# Nanobody mutants against an Arm DNA-binding domain-containing protein

The target was an Arm DNA-binding domain-containing protein from Sphingomonadaceae.

Target sequence, possibly one domain of the protein: MLGIVGNLSATTLRGPLAKGRYHDGDGLFLSVTSKGARSWICRVQKNGRRRDIGIDSAKKITLSQARQRAAEIRTLVEAGIDPVLHRKRA

Starting nanobody, numbered sequentially like the target: EVQLVESGGGLVQPGGSLRLSCTASGMIHRINAMGWYRQAPGNQRELAATIISDGRTYYADSVKGRFTISRDKNTVYLQMNSLKPEDTAVYYCHLLDYITEDFARFYWGQGTQVTVSS

The two are predicted to dock like this:
Amino acid sequence: MLGIVGNLSATTLRGPLAKGRYHDGDGLFLSVTSKGARSWICRVQKNGRRRDIGIDSAKKITLSQARQRAAEIRTLVEAGIDPVLHRKRA
Amino acid sequence: EVQLVESGGGLVQPGGSLRLSCTASGMIHRINAMGWYRQAPGNQRELAATIISDGRTYYADSVKGRFTISRDKNTVYLQMNSLKPEDTAVYYCHLLDYITEDFARFYWGQGTQVTVSS
Repeated sequence: MLGIVGNLSATTLRGPLAKGRYHDGDGLFLSVTSKGARSWICRVQKNGRRRDIGIDSAKKITLSQARQRAAEIRTLVEAGIDPVLHRKRA
Repeated sequence: EVQLVESGGGLVQPGGSLRLSCTASGMIHRINAMGWYRQAPGNQRELAATIISDGRTYYADSVKGRFTISRDKNTVYLQMNSLKPEDTAVYYCHLLDYITEDFARFYWGQGTQVTVSS
């Protein structure tokens, strides 16, 4: 069973969570293992291909920090795929 | 587990130069990109420069022509010339490590301060 899809909150994160992936938006997920370990993941997609990028443990960084880091990662991934050609297609 | 250790920051006068280095250690699978974000007080982190595994480089417009990025295995370097007060920031090394076809891991270092002031 997949986790809850939608916006996360600090209140939700303080409570118990079953194993699964929980969407926050813009590709950010909280991943919860069967042993209860929680980590932030950023899913990126380009040209029909998806890649999950691990950010950090939810013990180390907050939801707000995870959102900022996901945005930083998306910028890097787009730069690595040739952002000049991407922008010229607009 | 991977760790990134930056060095080479410091205080320099406008027009001066600094060379940053960052070494990645631990269980690294396949480096896709290494480089530098920077964060000035009150701002969000911005990507300053990165070098990709195929040799391509990226530079923010604000540093083009003044900064040069290079990599030797697990160590990335940033040569910063013609420094301006606007370059004052904490510089964070980053690593994008490809674990499998569908999963990668992104790492940041703890940062090194660069201050450009008279």

All structures and binding effects reported here came from computational prediction, not from measurement.

## CDR3 and the neighbouring loops

The first mutant carried R105M in CDR3, where the arginine had only grazed target I53 and G54. The mutation was predicted to be beneficial for binding, and it became part of the parent sequence. The methionine lay against target G54, and binder L47 gained a contact with target T75. A flexible, nonpolar side chain probably covered the backbone around this glycine better than a charged one did.

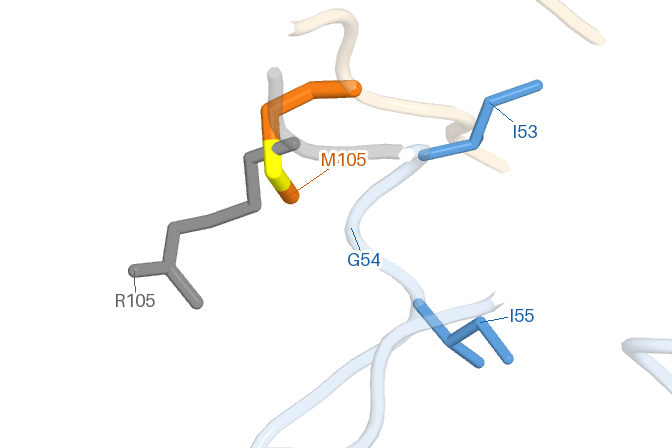
R105M beside target I53, G54 and I55, with the old side chain in gray, the new one in orange and target residues in blue. Here and below, any dashes link polar atoms that lie close in one sampled model; a bond that most other predictions lack is treated as absent in the text.

R56S shortened a CDR2 arginine that had hydrogen-bonded to the backbone of target G80. The binder's modelled grip stayed about as it was, and the parent sequence was kept. The serine made no lasting contact with the target. Binder T50 reached target I81, while binder L47 left target T75. The arginine's hydrogen bond apparently added little, as can happen when water is able to satisfy the same groups.

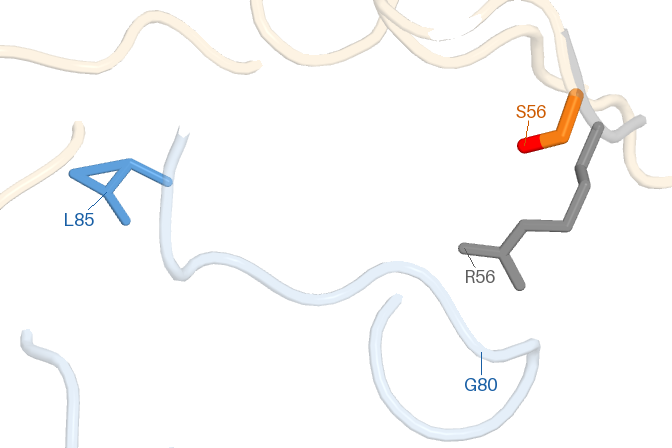
R56S, shown with target G80 and L85.

A33V enlarged a CDR1 alanine that had lightly brushed target I81. It yielded a binder predicted to be about equivalent to the parent sequence and was not carried forward. The valine and binder T50 both met target I81, and binder L96 reached target P83. However, contacts from binder T50, R56 and Y98 to target L76, G80 and R51, respectively, were lost, and binder R30 came near the like charge of target R87. The gains and losses may have cancelled.

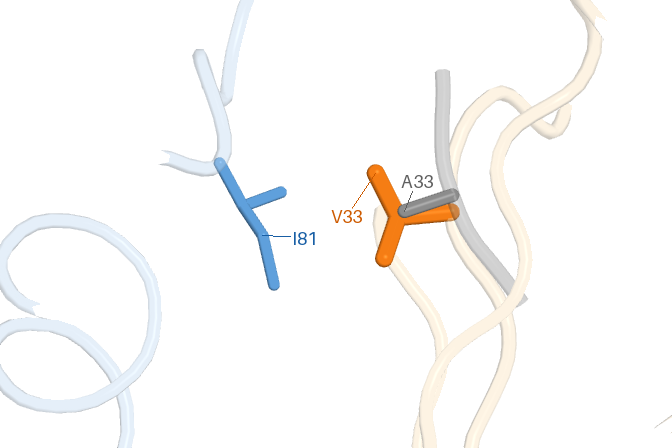
A33V, shown with target I81.

F103S removed a CDR3 ring that had rested on target D52 and G54. Relative to the parent sequence, the computed interaction was weaker, and the mutation was dropped. The serine only skimmed target R51 and D52, and among other rearrangements binder R56 lost its hydrogen bond to target G80. A small polar side chain probably could not replace the broad face that phenylalanine laid over this target strand.

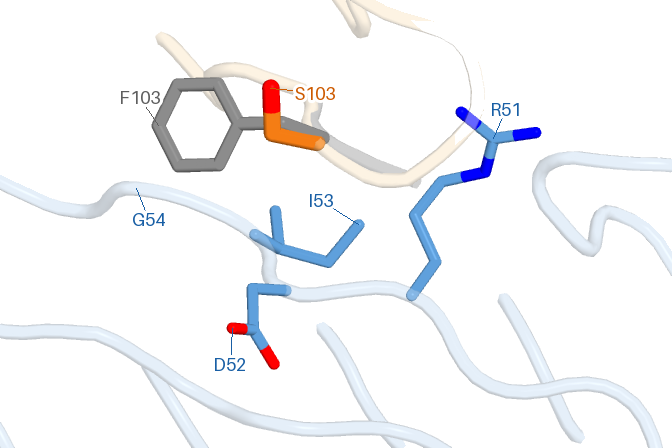
F103S beside target R51, D52, I53 and G54.

## CDR3 at the hydrophobic patch and the target strand

L96V shortened a CDR3 leucine that had nestled among target I53, L76 and I81. Put simply, the mutant was expected to stick far less tightly, so leucine stayed. No reliable binding arrangement emerged, which left no new contacts to interpret. Valine is also hydrophobic, but it branches closer to the backbone and may have lacked the reach to fill this nonpolar patch.

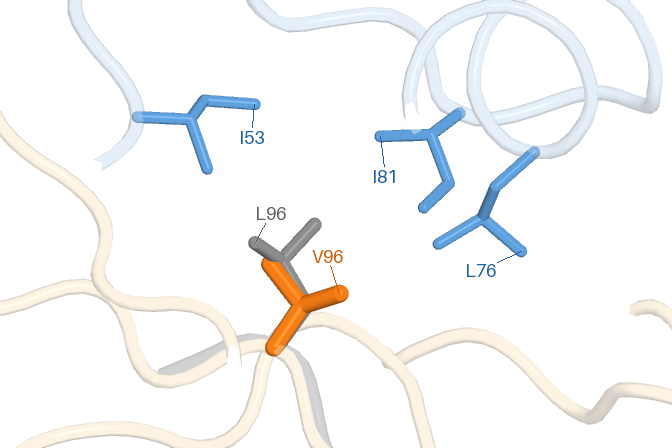
L96V laid onto the parent's pose, with target I53, L76 and I81.

F106L replaced a CDR3 phenylalanine whose ring had touched target I73 and L76 and whose backbone had hydrogen-bonded to that of target G54. The mutation was predicted to be detrimental to binding and was not kept. Leucine retained the backbone bond and the contact with target I73, but lost target L76. The binder shifted, with its Y98 gaining hydrogen bonds to the backbone of target D82 and V84 while its L47, T50 and R56 lost contacts. The full ring seemed necessary to span both residues on the target helix.

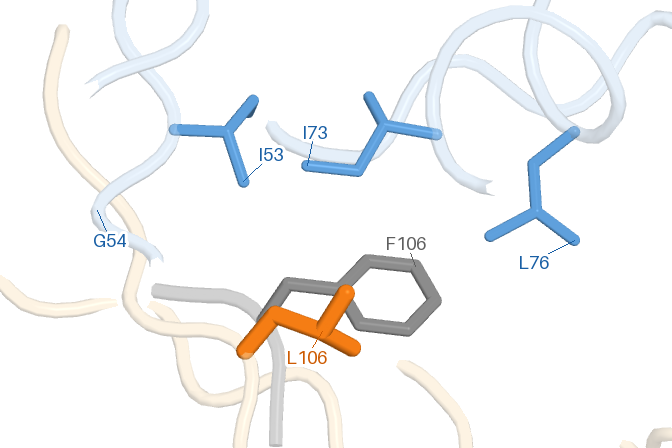
F106L among target I53, G54, I73 and L76.

E101D shortened a CDR3 glutamate that had leaned on target R49, formed a salt bridge with it, and hydrogen-bonded through its own backbone to target R51. The predicted grip was essentially unchanged, and the parent sequence stood. Aspartate kept only the backbone bond, while binder R30 reached target L85 and binder Y98 bonded to the backbone of target D82 and P83. Either the salt bridge was worth little or these contacts made up for it.

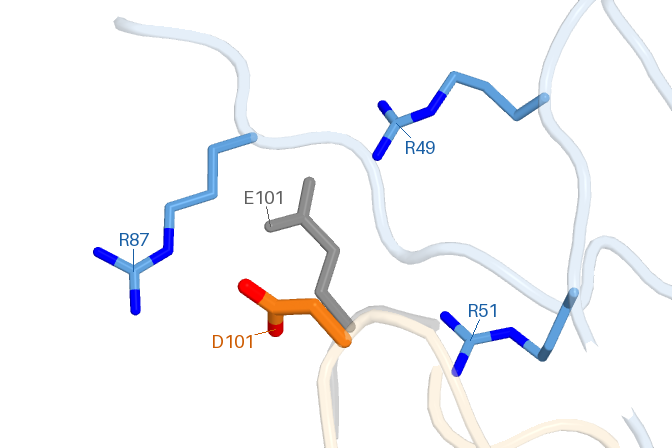
E101D, shown with target R49, R51 and R87.

F103W put a larger ring in place of the CDR3 phenylalanine that had covered target D52 and G54. It yielded a looser binder in the prediction and was set aside. Tryptophan kept those contacts and added target I41, but hydrogen bonds from binder R56 to target G80 and from binder W108 to target E72 disappeared. The added bulk may have disturbed the seating of the binder. Taken with the serine mutant, this suggested a site sized for phenylalanine.

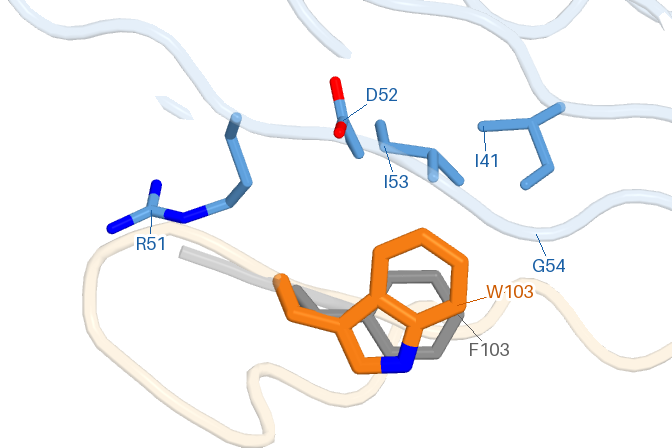
F103W beside target I41 and the strand from R51 to G54.

## The CDR2 rim and the CDR3 strand

S53N changed a CDR2 serine that had no persistent contact with the target. Relative to the parent sequence, the modelled interaction was neither clearly stronger nor weaker, and serine was retained. Asparagine also found no regular partner, although binder T50 gained target I81. Exchanging small polar residues at the rim probably left the target facing much the same surface.

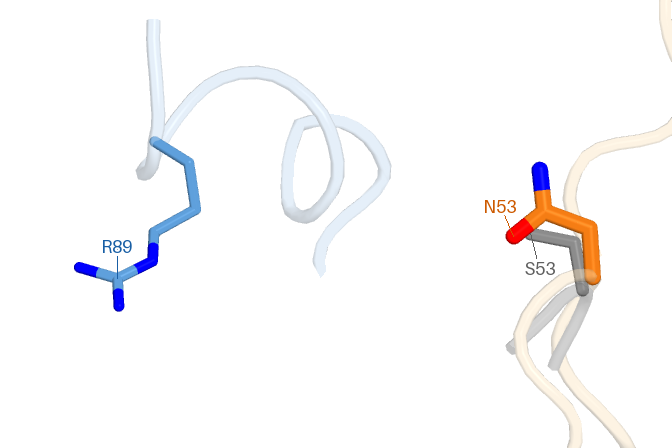
S53N, shown with target R89.

F106N placed a polar amide at the CDR3 position whose ring had spanned target I73 and L76 and whose backbone had paired with target G54. The mutant was predicted to stick far less tightly and was discarded. It could not be placed on the target with any certainty. Burying an amide against nonpolar side chains costs it hydrogen bonds to water, which could explain why asparagine fared even worse than leucine.

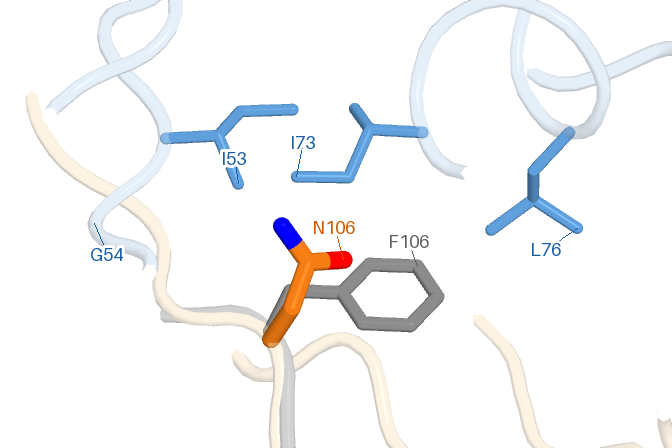
F106N laid onto the parent's pose, with target I53, G54, I73 and L76.

A104K lengthened a CDR3 alanine whose main chain had hydrogen-bonded to that of target D52 and G54. For computed binding, the mutation was severely detrimental, and alanine stayed. The prediction gave no dependable complex. A long, positive side chain so near target R51 may have brought both crowding and repulsion to a place where the backbones had to lie close together.

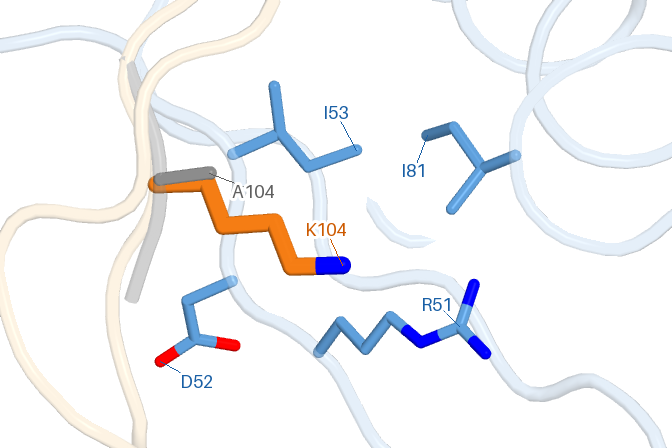
A104K, shown with target R51, D52, I53 and I81.

M105S cut back the CDR3 methionine that had lain against target G54. The modelled grip was greatly loosened, so the parent sequence kept methionine. Serine made only glancing contact with target I53 and G54, much as the original arginine had. The three residues together suggested that the position rewarded nonpolar length: serine lacked it, arginine offered some but ended in a charge, and methionine supplied it without one.

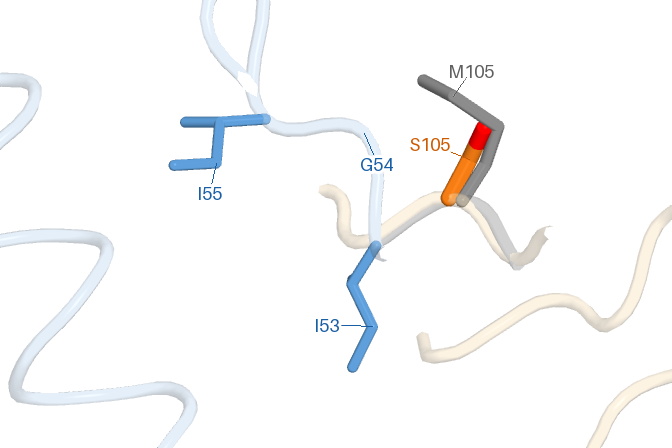
M105S beside target I53, G54 and I55.

E101K reversed the charge of the CDR3 glutamate that had formed a salt bridge with target R49 and a backbone hydrogen bond to target R51. It yielded a binder computed to be on a par with the parent sequence and was not adopted. Lysine preserved only the backbone bond. Binder T50 and L96 gained target I81 and P83, respectively, while binder R30 approached the like-charged target R87. Since aspartate and lysine were both tolerated, the main chain probably mattered more here than the charge.

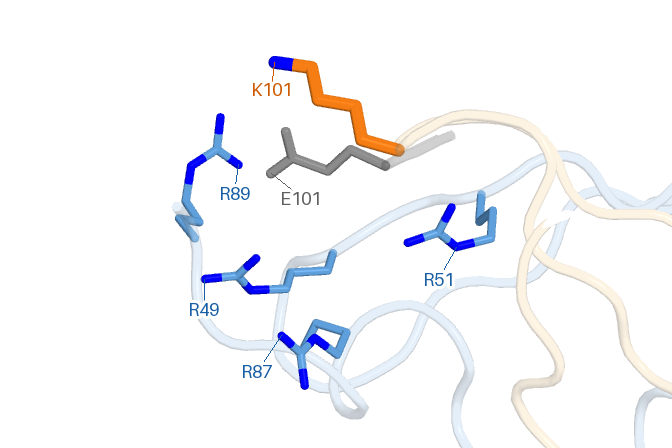
E101K among target R49, R51, R87 and R89.

## CDR2 against the target loop

I52D put a carboxylate in place of a CDR2 isoleucine that had sat against target G80. Relative to the parent sequence, the predicted interaction was stronger, and the parent became R105M + I52D. The aspartate itself made only slight contact with target I81. Around it, binder N32 gained a hydrogen bond to the backbone of target D82, and binder R30 and T50 met target L85 and I81, respectively. Binder L47, R56 and Y98 lost contacts. Removing the branched side chain may have let CDR1 and CDR2 settle against the target loop, though the aspartate's own contacts did not explain the gain.

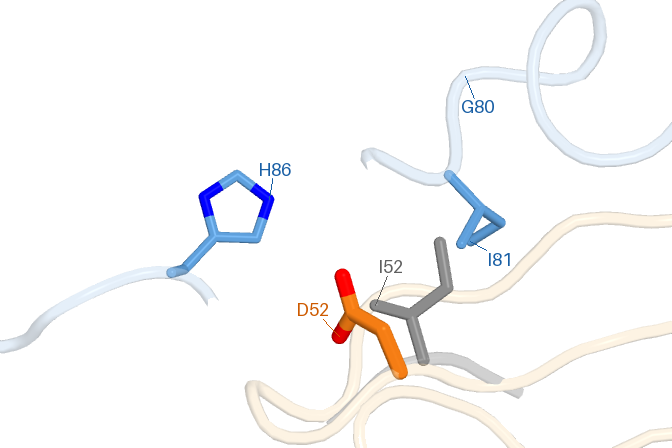
I52D, shown with target G80, I81 and H86.

Y58E introduced another carboxylate into CDR2, replacing a tyrosine that had rested on target A79. This binder was expected to stick far less tightly, and tyrosine was retained. Glutamate hardly reached target A79. Binder Y98 regained target R51, but binder D102 lost its salt bridge to that residue and binder L96 left target P83. The uncharged end of the target helix probably suited an aromatic ring and offered an acid no partner.

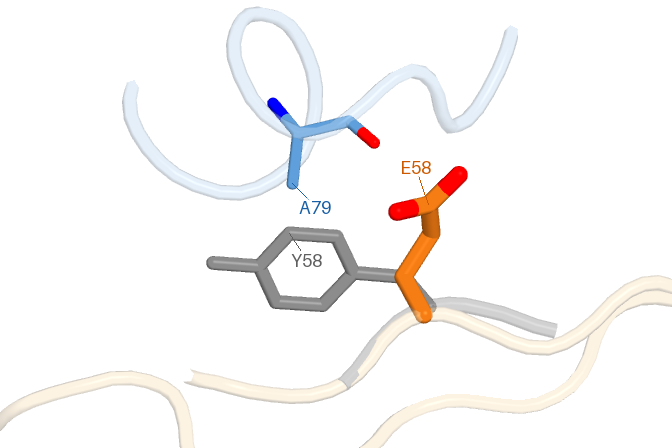
Y58E, shown with target A79.

## Around target R51 and the loop at L85

A104P placed proline at the CDR3 alanine that had paired, backbone to backbone, with target D52 and G54. The mutation was predicted to be detrimental and was left out. Proline touched target R51 and I53 and kept the bond to target G54, but the bond to target D52 was gone. Binder D102 and F103 also lost their hold on target D52. Proline has no amide hydrogen to donate, so it probably unzipped part of the strand pairing, a cost that the added contacts did not repay.

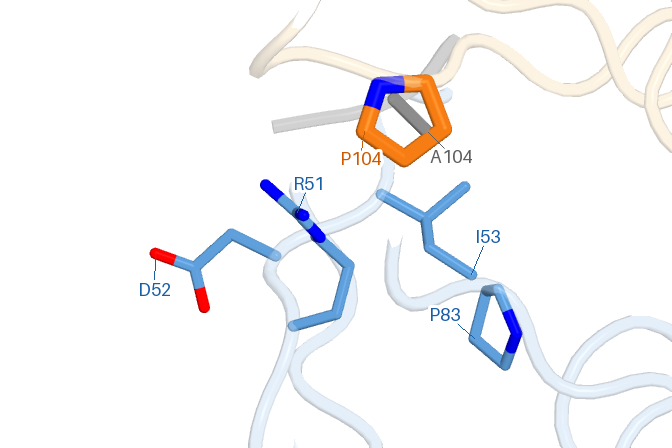
A104P beside target R51, D52, I53 and P83.

Y98E altered a CDR3 tyrosine that had been lying against target L85. The binder's modelled grip was tightened, and the parent sequence became R105M + I52D + Y98E. Glutamate fitted against target R51 and H86, forming a salt bridge with the arginine and hydrogen bonds to the histidine and to the backbone of target L85. The same substitution had been costly at binder position 58. The likely difference was that here a positive charge and hydrogen-bond donors surrounded the carboxylate.

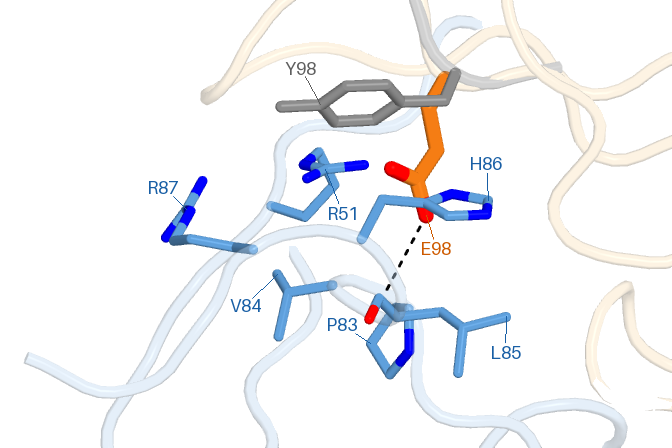
Y98E with target R51 and the loop from P83 to R87.

E101D was tried again in this new parent, where the CDR3 glutamate had hydrogen-bonded through its backbone to target R51 and R87. It yielded a binder of about the same predicted strength and was not taken forward. Aspartate kept those bonds and also leaned on target R87. This again fitted a position that contributed mainly through its backbone.

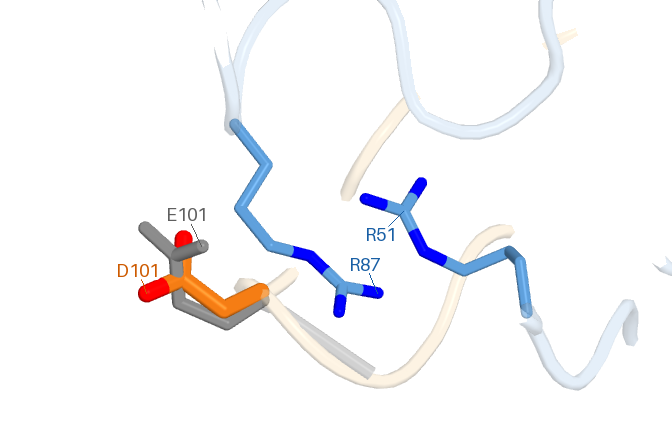
E101D, shown with target R51 and R87.

D54E lengthened a CDR2 aspartate that had only just reached target L85. The computed interaction was neither appreciably stronger nor weaker, and the parent sequence was left as it was. Glutamate made fuller contact with target L85, but an acidic side chain probably gained little from lying beside a leucine.

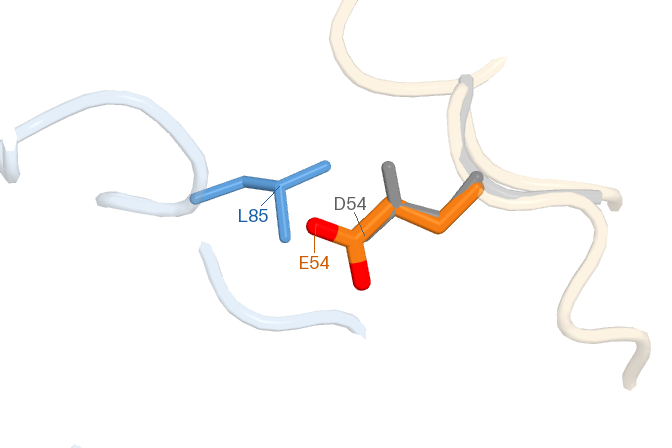
D54E, shown with target L85.

## The interface as a whole

The best design overall was R105M + I52D + Y98E. It was predicted to bind far better than the starting nanobody, and its interface was modelled with confidence.

Final sequence: EVQLVESGGGLVQPGGSLRLSCTASGMIHRINAMGWYRQAPGNQRELAATIDSDGRTYYADSVKGRFTISRDKNTVYLQMNSLKPEDTAVYYCHLLDEITEDFAMFYWGQGTQVTVSS

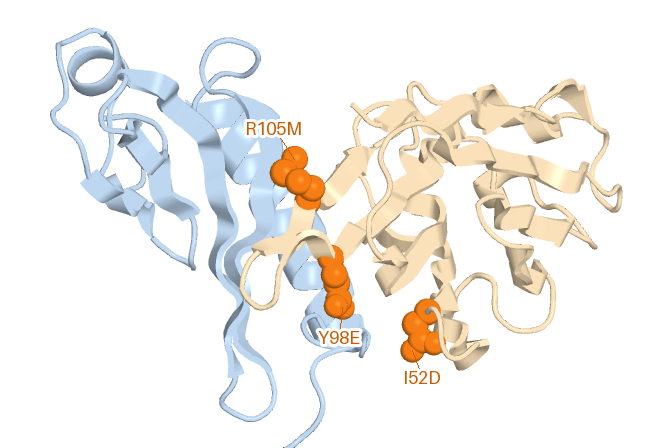
The whole final complex, with the target in pale blue, the binder in pale orange and the side chains that differ from the start as orange spheres.

The predictions favored a CDR3 that paired with the target strand, with the backbones of binder D102, A104 and F106 hydrogen-bonded along target D52 to G54. Binder position 104 did best as alanine, which was small and kept its amide hydrogen. On either side, the preferred residues were phenylalanine at 103, over both a smaller and a larger replacement, and the long, nonpolar methionine at 105.

The target's hydrophobic surface, formed by I53, I73, L76, A79 and I81, favored side chains with enough reach to cover it: leucine at binder position 96, phenylalanine at 106 and tyrosine at 58. Binder framework residues Y37, R45, L47 and W108 also lined the target helix in the model, but they were never mutated, so their importance was untested.

Acidic residues were favored at particular sites, with glutamate at binder position 98 facing target R51 and H86, and aspartate at binder position 52 helping for less clear reasons. Binder positions 33, 53, 54, 56 and 101 were indifferent to the substitutions tried. The predictions argued against shortening the hydrophobic anchors, trading their rings for polar or charged groups, and putting lysine or proline in the middle of the paired strand.